# Changes to an antibody Fv against a bacterial cupin domain-containing protein

The target was a bacterial cupin domain-containing protein.

Target sequence: MESFVVKRNACSHHEIFPGVHIYTAAGEAMMLSLVEFDPGAVVESHSHPHEQVGLLLEGELTFTIGDHQETVQPGDMWRIPGGVVHSAVAGDQPVKALDVFHPIREDYL

Starting Fv, numbered sequentially along each chain: VH: QVQLVQSGAEVKKPGASVKVSCKASGYTLTYRYFHWVRQAPGQGLEYMGWIKLSRGNTNYAQKFQGRVTMTRDTSISTVYMEVRRLRSDDTAVYYCATRKLQDLVWGQGTLVTVSS VL: DIVMTQSPSSLSASVGDRVTITCRASQNIGLNLHWYQHEPGKAPKLLIYANSRLYGGVTSRFSGSGSGTDFTLTISTLQPEDFATYYCLQYGPYDITFGGGTKVDIK

Backbone model:
Amino acid sequence: MESFVVKRNACSHHEIFPGVHIYTAAGEAMMLSLVEFDPGAVVESHSHPHEQVGLLLEGELTFTIGDHQETVQPGDMWRIPGGVVHSAVAGDQPVKALDVFHPIREDYL
Amino acid sequence: QVQLVQSGAEVKKPGASVKVSCKASGYTLTYRYFHWVRQAPGQGLEYMGWIKLSRGNTNYAQKFQGRVTMTRDTSISTVYMEVRRLRSDDTAVYYCATRKLQDLVWGQGTLVTVSS
Amino acid sequence: DIVMTQSPSSLSASVGDRVTITCRASQNIGLNLHWYQHEPGKAPKLLIYANSRLYGGVTSRFSGSGSGTDFTLTISTLQPEDFATYYCLQYGPYDITFGGGTKVDIK
């Protein structure tokens, strides 16, 4: 049976880069990804066709999105159009973030 | 995590149909896309389309619209790909595949030979 | 729709040669370009993902470079096990686009 509520321990878990862990839950069209960064952990430059929006929950995260670089604080949000190259670096404390993808990242299932 | 096992080789005559199965095992299968790809002898990989287990929704590559039907049976976590009105140039190895992180998880392939 | 054009379609080379294979996308795909090796009778094997990142367990003889629309796979010193067909591919939001493949044959 498939529950409407996905508990944290029932999320799909992946370490997508060293020290970068995601916990995902998908519906038909959208995916939530809780992201946990160890201090200093890096999401190396990449791109994907999926639109990505997100929210910083804890810590400090520095994004490079296209040619733009900016450090975000808890409560700040981002929007990354599909196809845009981006990367992120965690500050010296643990980071928690929430990403939303549309369509779902099947690679993150 | 996810594994894909396909049905065995088939020999068909022109004008017939073939239906290849791909049984998935593992978890997180419901919303996963199951892709179908073929390779004719001496040719490159050719994308055919996808199906999802969730609602059986599909998307077919333009070349295969009208000749290919994909279906699923959620009770056995199996997807099917059927090619109708077979021609000799449909002779190929047919693969099902699904994405996992950086890579694709592939079925073992199913040889379909169309000969008169 | 994105078209991936690979060149050459085939080449002959000797063990020890440096081999380069190119892939051109019909539109900017950023770093969303991946390289696979395919031997007949086996499933395709991932070599390079996200343009230049070497997949775990793959020999460093393989390297990828480029961005946007023009990409190159390089085999620095060809070995007997490297005679295969190589594909570039990119992931769409739902589908997959393959290059036409490059067959690397023994000279």
């Amino acid at each position: 049976m498939e529950s409407f509520v996905v508990k944290r321990n029932a999320c799909s878990h992946h370490e997508i880069f060293p020290g970068v862990h995601i916990y995902t839950a998908a519906g038909e069209a959208m995916m939530l990804s809780l992201v946990e960064f160890d201090p200093g952990a890096v999401v190396e430059s990449h791109s994907h066709p999926h639109e990505q929006v997100g929210l910083l929950l804890e810590g400090e995260l520095t994004f490079t999105i296209g040619d733009h670089q900016e450090t975000v604080q808890p409560g700040d949000m981002w929007r990354i159009p599909g196809g845009v190259v981006h990367s992120a670096v965690a500050g010296d404390q643990p980071v928690k973030a929430l990403d939303v993808f549309h369509p779902i990242r099947e690679d993150y299932l | 995590q996810v594994q894909l096992v396909q049905s065995g080789a088939e020999v068909k005559k022109p004008g017939a149909s073939v239906k290849v199965s791909c049984k998935a095992s593992g978890y997180t299968l419901t919303y996963r896309y199951f892709h179908w790809v073929r390779q004719a002898p001496g040719q490159g990989l050719e994308y055919m389309g996808w199906i999802k287990l969730s609602r059986g929704n599909t998307n077919y590559a333009q070349k295969f619209q009208g000749r290919v039907t994909m279906t699923r049976d959620t009770s056995i976590s199996t997807v099917y790909m059927e090619v109708r009105r077979l021609r000799s140039d449909d002779t190929a190895v047919y693969y099902c595949a699904t994405r996992k992180l950086q890579d694709l998880v592939w079925g073992q392939g199913t040889l379909v030979t169309v000969s008169s | 729709d994105i078209v991936m054009t690979q060149s050459p379609s085939s080449l002959s080379a000797s063990v020890g040669d440096r081999v380069t294979i190119t892939c051109r996308a019909s539109q900017n795909i950023g770093l969303n370009l991946h390289w696979y090796q395919h031997e007949p009778g086996k499933a395709p094997k991932l070599l390079i993902y996200a343009n230049s990142r070497l997949y775990g367990g793959v020999t460093s003889r393989f390297s990828g470079s480029g961005s946007g629309t023009d990409f190159t796979l390089t085999i620095s010193t060809l070995q007997p096990e490297d005679f295969a067909t190589y594909y570039c591919l990119q992931y769409g939001p739902y589908d997959i686009t393959f290059g036409g493949g490059t067959k690397v044959d023994i000279k």

Every structure and binding outcome described here came from prediction, and none from experiment.

## Heavy-chain Y33D/light-chain R53F

The takeaway for heavy-chain Y33D/light-chain R53F was that predicted binding deteriorated sharply. In the starting design, heavy-chain Y33 (CDR-H1) lay against target I104 and E106. Light-chain R53 (CDR-L2) formed a salt bridge with target E44 and a hydrogen bond to the backbone of S45.

The mutant could not be placed reliably on the target. Aspartate may have been repelled by E106, and phenylalanine could not make the arginine's polar bonds, but the effects were not separable. The starting sequence remained the working design.

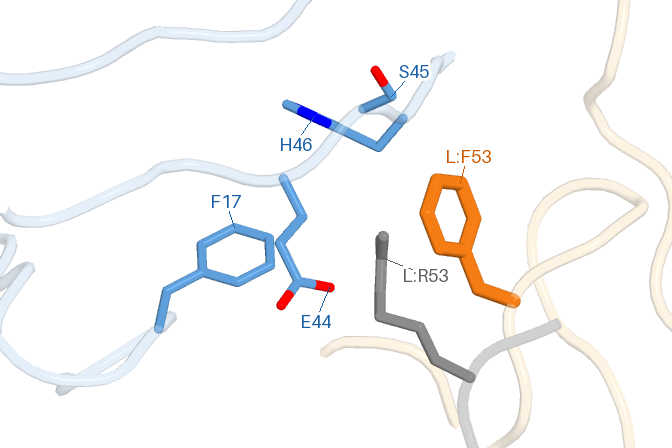
Light-chain R53F with target F17, E44, S45 and H46, showing the old side chain in gray, the new one in orange and target residues in blue. These views use one predicted model apiece and draw its polar contacts as dashes; the discussion ignores those that don't recur across predictions.

## Heavy-chain L101P

In summary, heavy-chain L101P was a large predicted setback. L101, in CDR-H3, had rested against target H14 and Y108 and shared a backbone-to-backbone hydrogen bond with D107. Proline touched H14 and D107 but lost that bond and the Y108 contact. Heavy-chain N57 also lost its hydrogen bond to target E28.

Proline lacks an amide hydrogen and restricts the backbone, which probably made it a poor fit where the main chain itself engaged the target. The change was discarded.

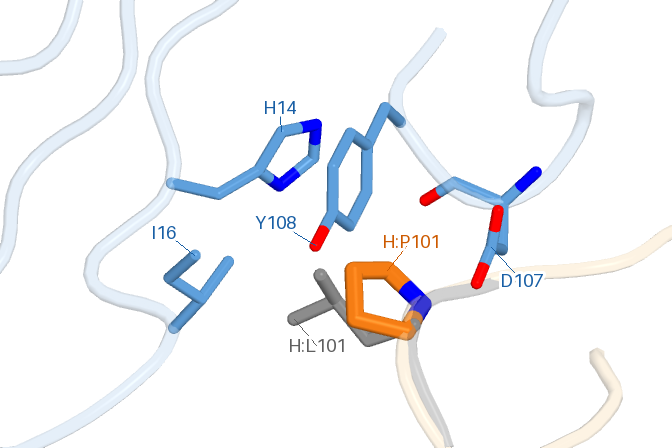
Heavy-chain L101P with target H14, I16, D107 and Y108.

## Light-chain P93L

As a result of light-chain P93L, predicted affinity was neither appreciably gained nor lost. Leucine at this CDR-L3 position kept the proline's contacts with target P49 and P103 and also reached H50. Neighboring light-chain Y94 gained contact with target E106 and a hydrogen bond to the I104 backbone.

Against this, heavy-chain H35 no longer nestled against E106, and hydrogen bonds from heavy-chain N57 to target E28 and light-chain I29 to target S47 disappeared. Gains and losses apparently balanced, and P93 was retained.

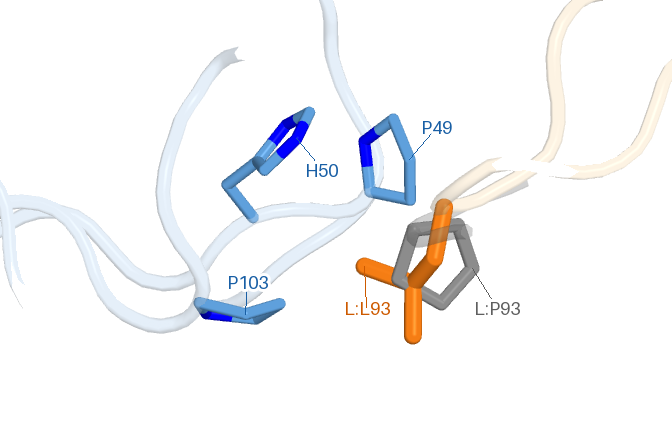
Light-chain P93L with target P49, H50 and P103.

## Light-chain N32S/Y91N

When light-chain N32S/Y91N was applied, predicted binding fell steeply. N32 (CDR-L1) had hydrogen-bonded to target S47 through its backbone, while Y91 (CDR-L3) only grazed target P49. No dependable bound arrangement emerged for the mutant.

Serine could in principle make the same backbone bond, so the old contacts offered little explanation. The smaller side chains may have supported the loops less well. Neither change was kept.

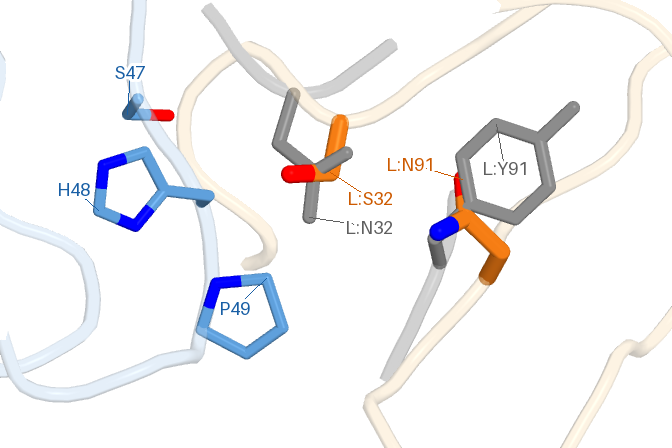
Light-chain N32S/Y91N with target S47, H48 and P49.

## Heavy-chain R55Y/N57D

For heavy-chain R55Y/N57D, the takeaway was weaker predicted binding. Both CDR-H2 residues faced target E28, with R55 lying against it and N57 hydrogen-bonded to it. Tyrosine preserved the first contact, whereas aspartate replaced the hydrogen bond with a nearby like charge.

Removing a positive charge and adding a negative one beside a glutamate was probably unfavorable, although neither change was tested alone. The working design was unchanged.

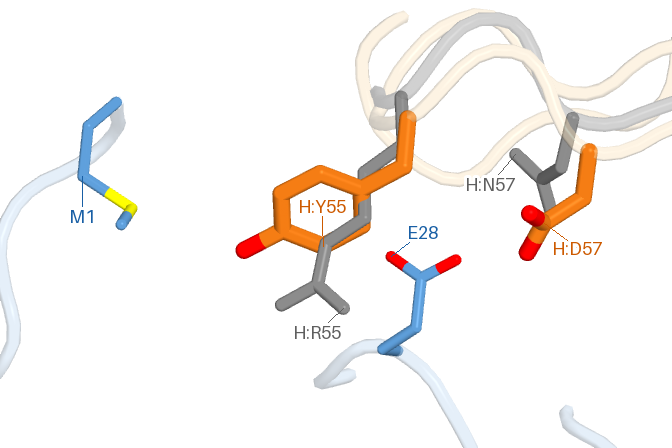
Heavy-chain R55Y/N57D with target M1 and E28.

## Heavy-chain K52L

Heavy-chain K52L amounted to a predicted setback. K52, in CDR-H2, had formed a salt bridge with target E28 and a hydrogen bond to its backbone. Leucine made no persistent contact with the target, and heavy-chain S54 and N57 lost their hydrogen bonds to E28 as well.

This suggested that a long, positively charged side chain here helped hold the whole loop against E28. The change was rejected.

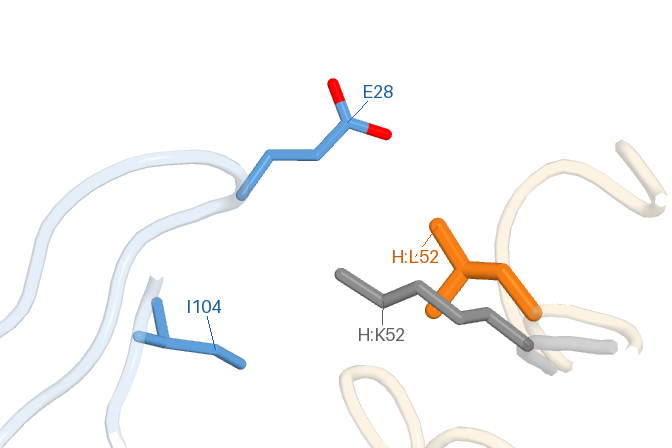
Heavy-chain K52L with target E28 and I104.

## Light-chain Y91D

As a result of light-chain Y91D, predicted affinity was lost. Both tyrosine and aspartate made only marginal contact with target P49. Elsewhere, heavy-chain T98 gained a hydrogen bond to target E106, while heavy-chain H35 lost its close fit against that residue. The bonds from heavy-chain N57 to target E28 and light-chain I29 to target S47 were also lost.

The same losses had accompanied the neutral light-chain P93L, so they did not clearly explain the result. The aromatic ring may have served a structural role within the Fv. Y91 was retained.

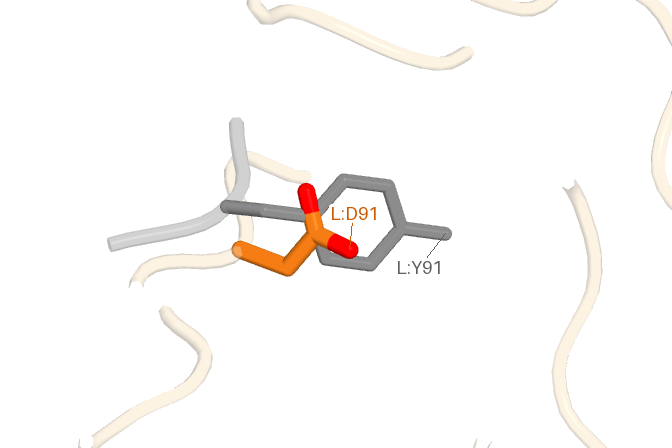
Light-chain Y91D, with no target residue near enough to be drawn.

## Heavy-chain Y31K/light-chain Y91M

With heavy-chain Y31K/light-chain Y91M applied, predicted binding went far down. Heavy-chain Y31 (CDR-H1) had covered target A26, G27 and E28, and light-chain Y91 had brushed P49. The modelled complex was too uncertain to assign new contacts.

Lysine might have been expected to suit the acidic E28. Since the other mutants lacking light-chain Y91 had also fared poorly, losing that tyrosine was a plausible but unproven cause. Both changes were dropped.

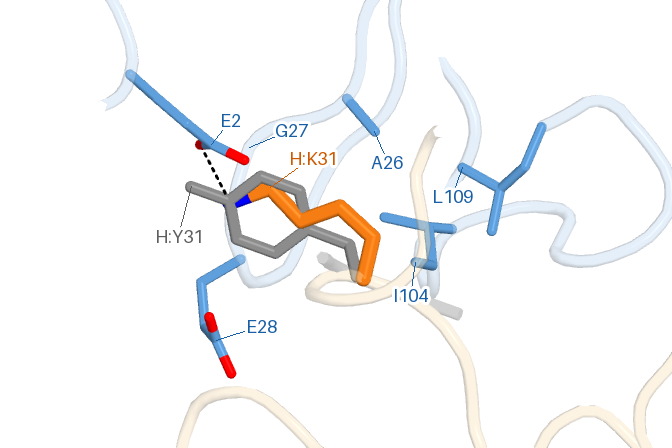
Heavy-chain Y31K with target E2, A26, G27, E28, I104 and L109.

## Heavy-chain Y31R/K52R

The takeaway for heavy-chain Y31R/K52R was that predicted binding improved. Like tyrosine, R31 lay against target A26 and G27, but it added salt bridges to E2 and E28, a hydrogen bond to the A26 backbone and contact with L109. R52 kept the lysine's salt bridge and backbone hydrogen bond with E28 and also rested against it.

Heavy-chain T28 gained a hydrogen bond to target S12, while the heavy-chain H35 fit against E106 and the N57 bond to E28 were lost. Arginine's broad, charged tip probably suited this patch of carboxylates and exposed backbone, though the credit could not be divided. This mutant became the working design.

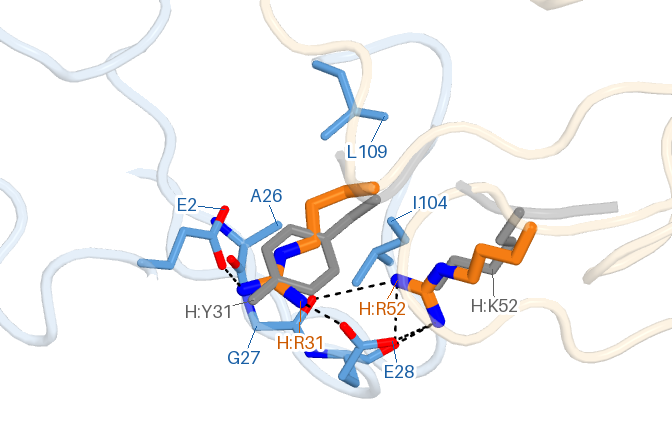
Heavy-chain Y31R/K52R with target E2, A26, G27, E28, I104 and L109.

## Heavy-chain R32I/light-chain I29L

In summary, heavy-chain R32I/light-chain I29L was a major predicted setback. Heavy-chain R32 (CDR-H1) had leaned on target L109, which isoleucine scarcely reached. Light-chain position 29 (CDR-L1) kept its backbone hydrogen bond to target S47.

Heavy-chain T28 lost its contacts with target S12 and L109, and heavy-chain S54 lost its bond to E28. The shorter, branched residue at position 32 may have unseated CDR-H1, but a light-chain contribution could not be excluded. Neither change was carried forward.

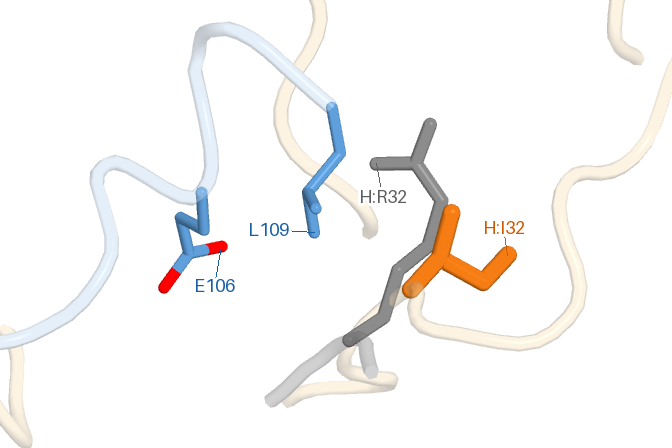
Heavy-chain R32I with target E106 and L109.

## Heavy-chain Y33R

As a result of heavy-chain Y33R, predicted affinity was gained. Tyrosine had lain against target I104 and E106. Arginine stayed against E106 and added a salt bridge and a hydrogen bond from its own backbone, while heavy-chain R31 picked up contact with I104. Heavy-chain H35 and R99 lost their hydrogen bonds to E106.

Pairing this helical glutamate with a positive charge apparently outweighed those losses, consistent with the poor showing of the earlier mutant containing heavy-chain Y33D. The change joined the working design.

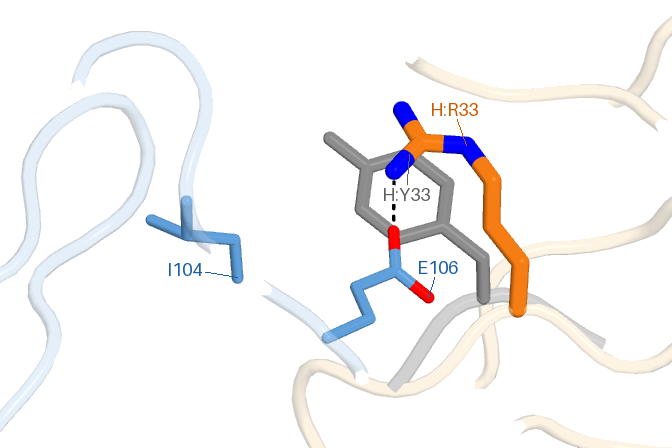
Heavy-chain Y33R with target I104 and E106.

## Heavy-chain K100Q

When heavy-chain K100Q was applied, predicted binding stayed essentially flat. Lysine and glutamine at this CDR-H3 position both merely skimmed target D107. A positive charge near an acidic residue seemed to matter little without a direct pairing. K100 was retained.

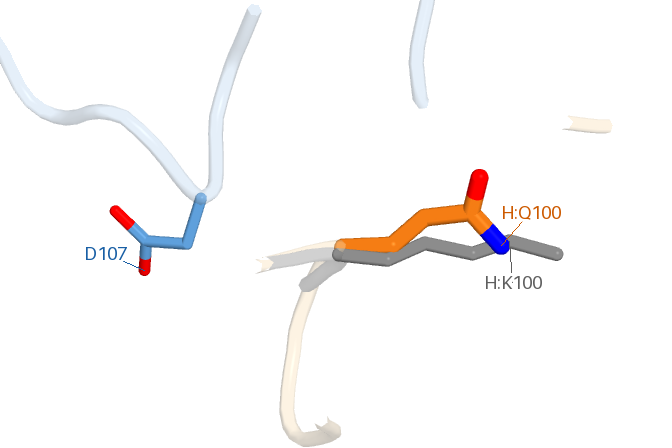
Heavy-chain K100Q with target D107.

## Heavy-chain L101I/light-chain R53L

For heavy-chain L101I/light-chain R53L, the takeaway was stronger predicted binding. Heavy-chain I101 preserved the contact with target H14 and the backbone bond with D107. It also reached Y108, which leucine no longer did in the working design. Light-chain L53 gave up the arginine's salt bridge to target E44 and hydrogen bond to S45, instead settling against F17 and E44.

Better nonpolar contact with the aromatic residues may have driven the gain, though neither change was isolated. The E44 salt bridge was evidently dispensable in this setting. Both changes entered the working design.

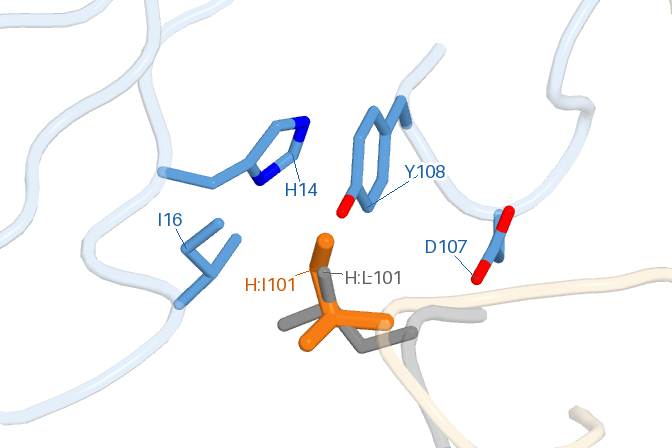
Heavy-chain L101I with target H14, I16, D107 and Y108.

## Heavy-chain R31H

Heavy-chain R31H amounted to a neutral change in predicted binding. R31 had formed a salt bridge with target E2, hydrogen-bonded to the A26 and G27 backbones, and touched L109. Histidine lost these interactions but lay across A26, G27, E28 and I104, and heavy-chain T30 gained contact with E2.

Surface coverage by the ring appeared to compensate for the polar bonds. R31 was retained.

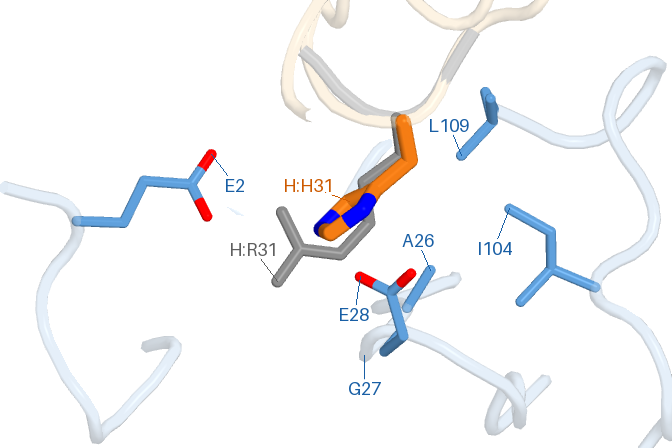
Heavy-chain R31H with target E2, A26, G27, E28, I104 and L109.

## Heavy-chain R31Y

As a result of heavy-chain R31Y, predicted affinity was neither noticeably gained nor lost. The restored tyrosine exchanged the arginine's polar bonds and L109 contact for a position against target M1, A26, G27 and E28.

Position 31 therefore did not appear to need a charge. This hinted that heavy-chain K52R had mattered more in the earlier pair, although the surrounding sequence had since changed. R31 stayed in the working design.

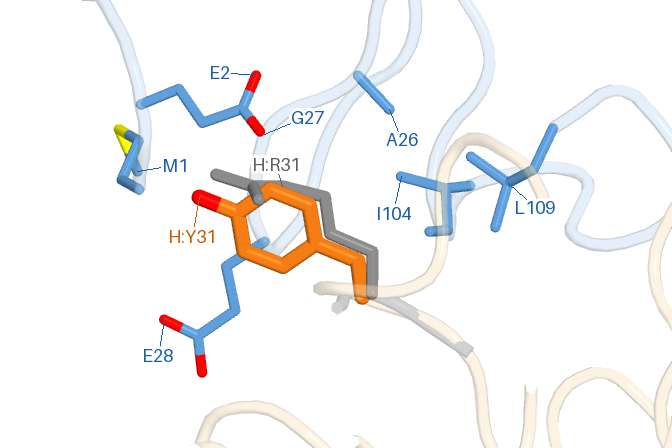
Heavy-chain R31Y with target M1, E2, A26, G27, E28, I104 and L109.

## The final design and the target's preferences

The best design carried heavy-chain Y31R/Y33R/K52R/L101I and light-chain R53L. Its interface was modelled with confidence, and its predicted binding was far better than that of the start.

Final sequence: VH: QVQLVQSGAEVKKPGASVKVSCKASGYTLTRRRFHWVRQAPGQGLEYMGWIRLSRGNTNYAQKFQGRVTMTRDTSISTVYMEVRRLRSDDTAVYYCATRKIQDLVWGQGTLVTVSS VL: DIVMTQSPSSLSASVGDRVTITCRASQNIGLNLHWYQHEPGKAPKLLIYANSLLYGGVTSRFSGSGSGTDFTLTISTLQPEDFATYYCLQYGPYDITFGGGTKVDIK

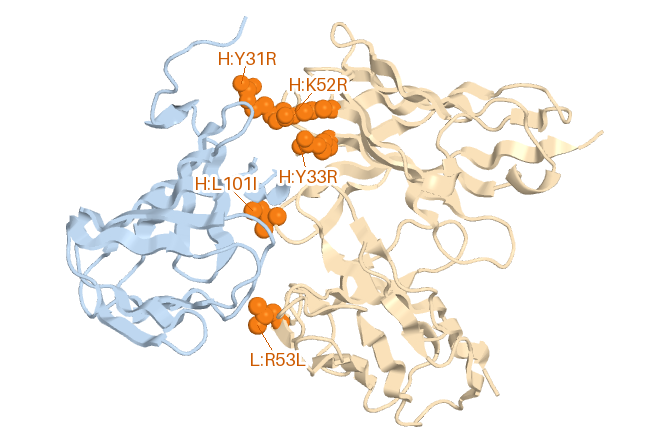
The final complex, with the target in pale blue, the binder in pale orange and side chains differing from the start as orange spheres.

The predictions favored long, positive side chains paired directly with the target's acidic residues: heavy-chain R33 with E106 and R52 with E28. Heavy-chain R99 similarly paired with D107, though it was never varied. Heavy-chain position 31 accepted arginine, histidine or tyrosine over target A26 and G27, and designs retaining heavy-chain R32 against L109 fared better.

Aliphatic side chains were favored, as a pair, at heavy-chain 101 beside target H14 and Y108 and at light-chain 53 beside F17. The light chain also held target S47 through backbone hydrogen bonds from positions 29, 31 and 32, and met P49 and P103 with either proline or leucine at position 93.

The predictions argued against proline at heavy-chain 101, leucine at heavy-chain 52 and, on evidence from paired changes, aspartate facing target E28 or E106. They also favored leaving light-chain Y91 intact, despite its slight contact with the target.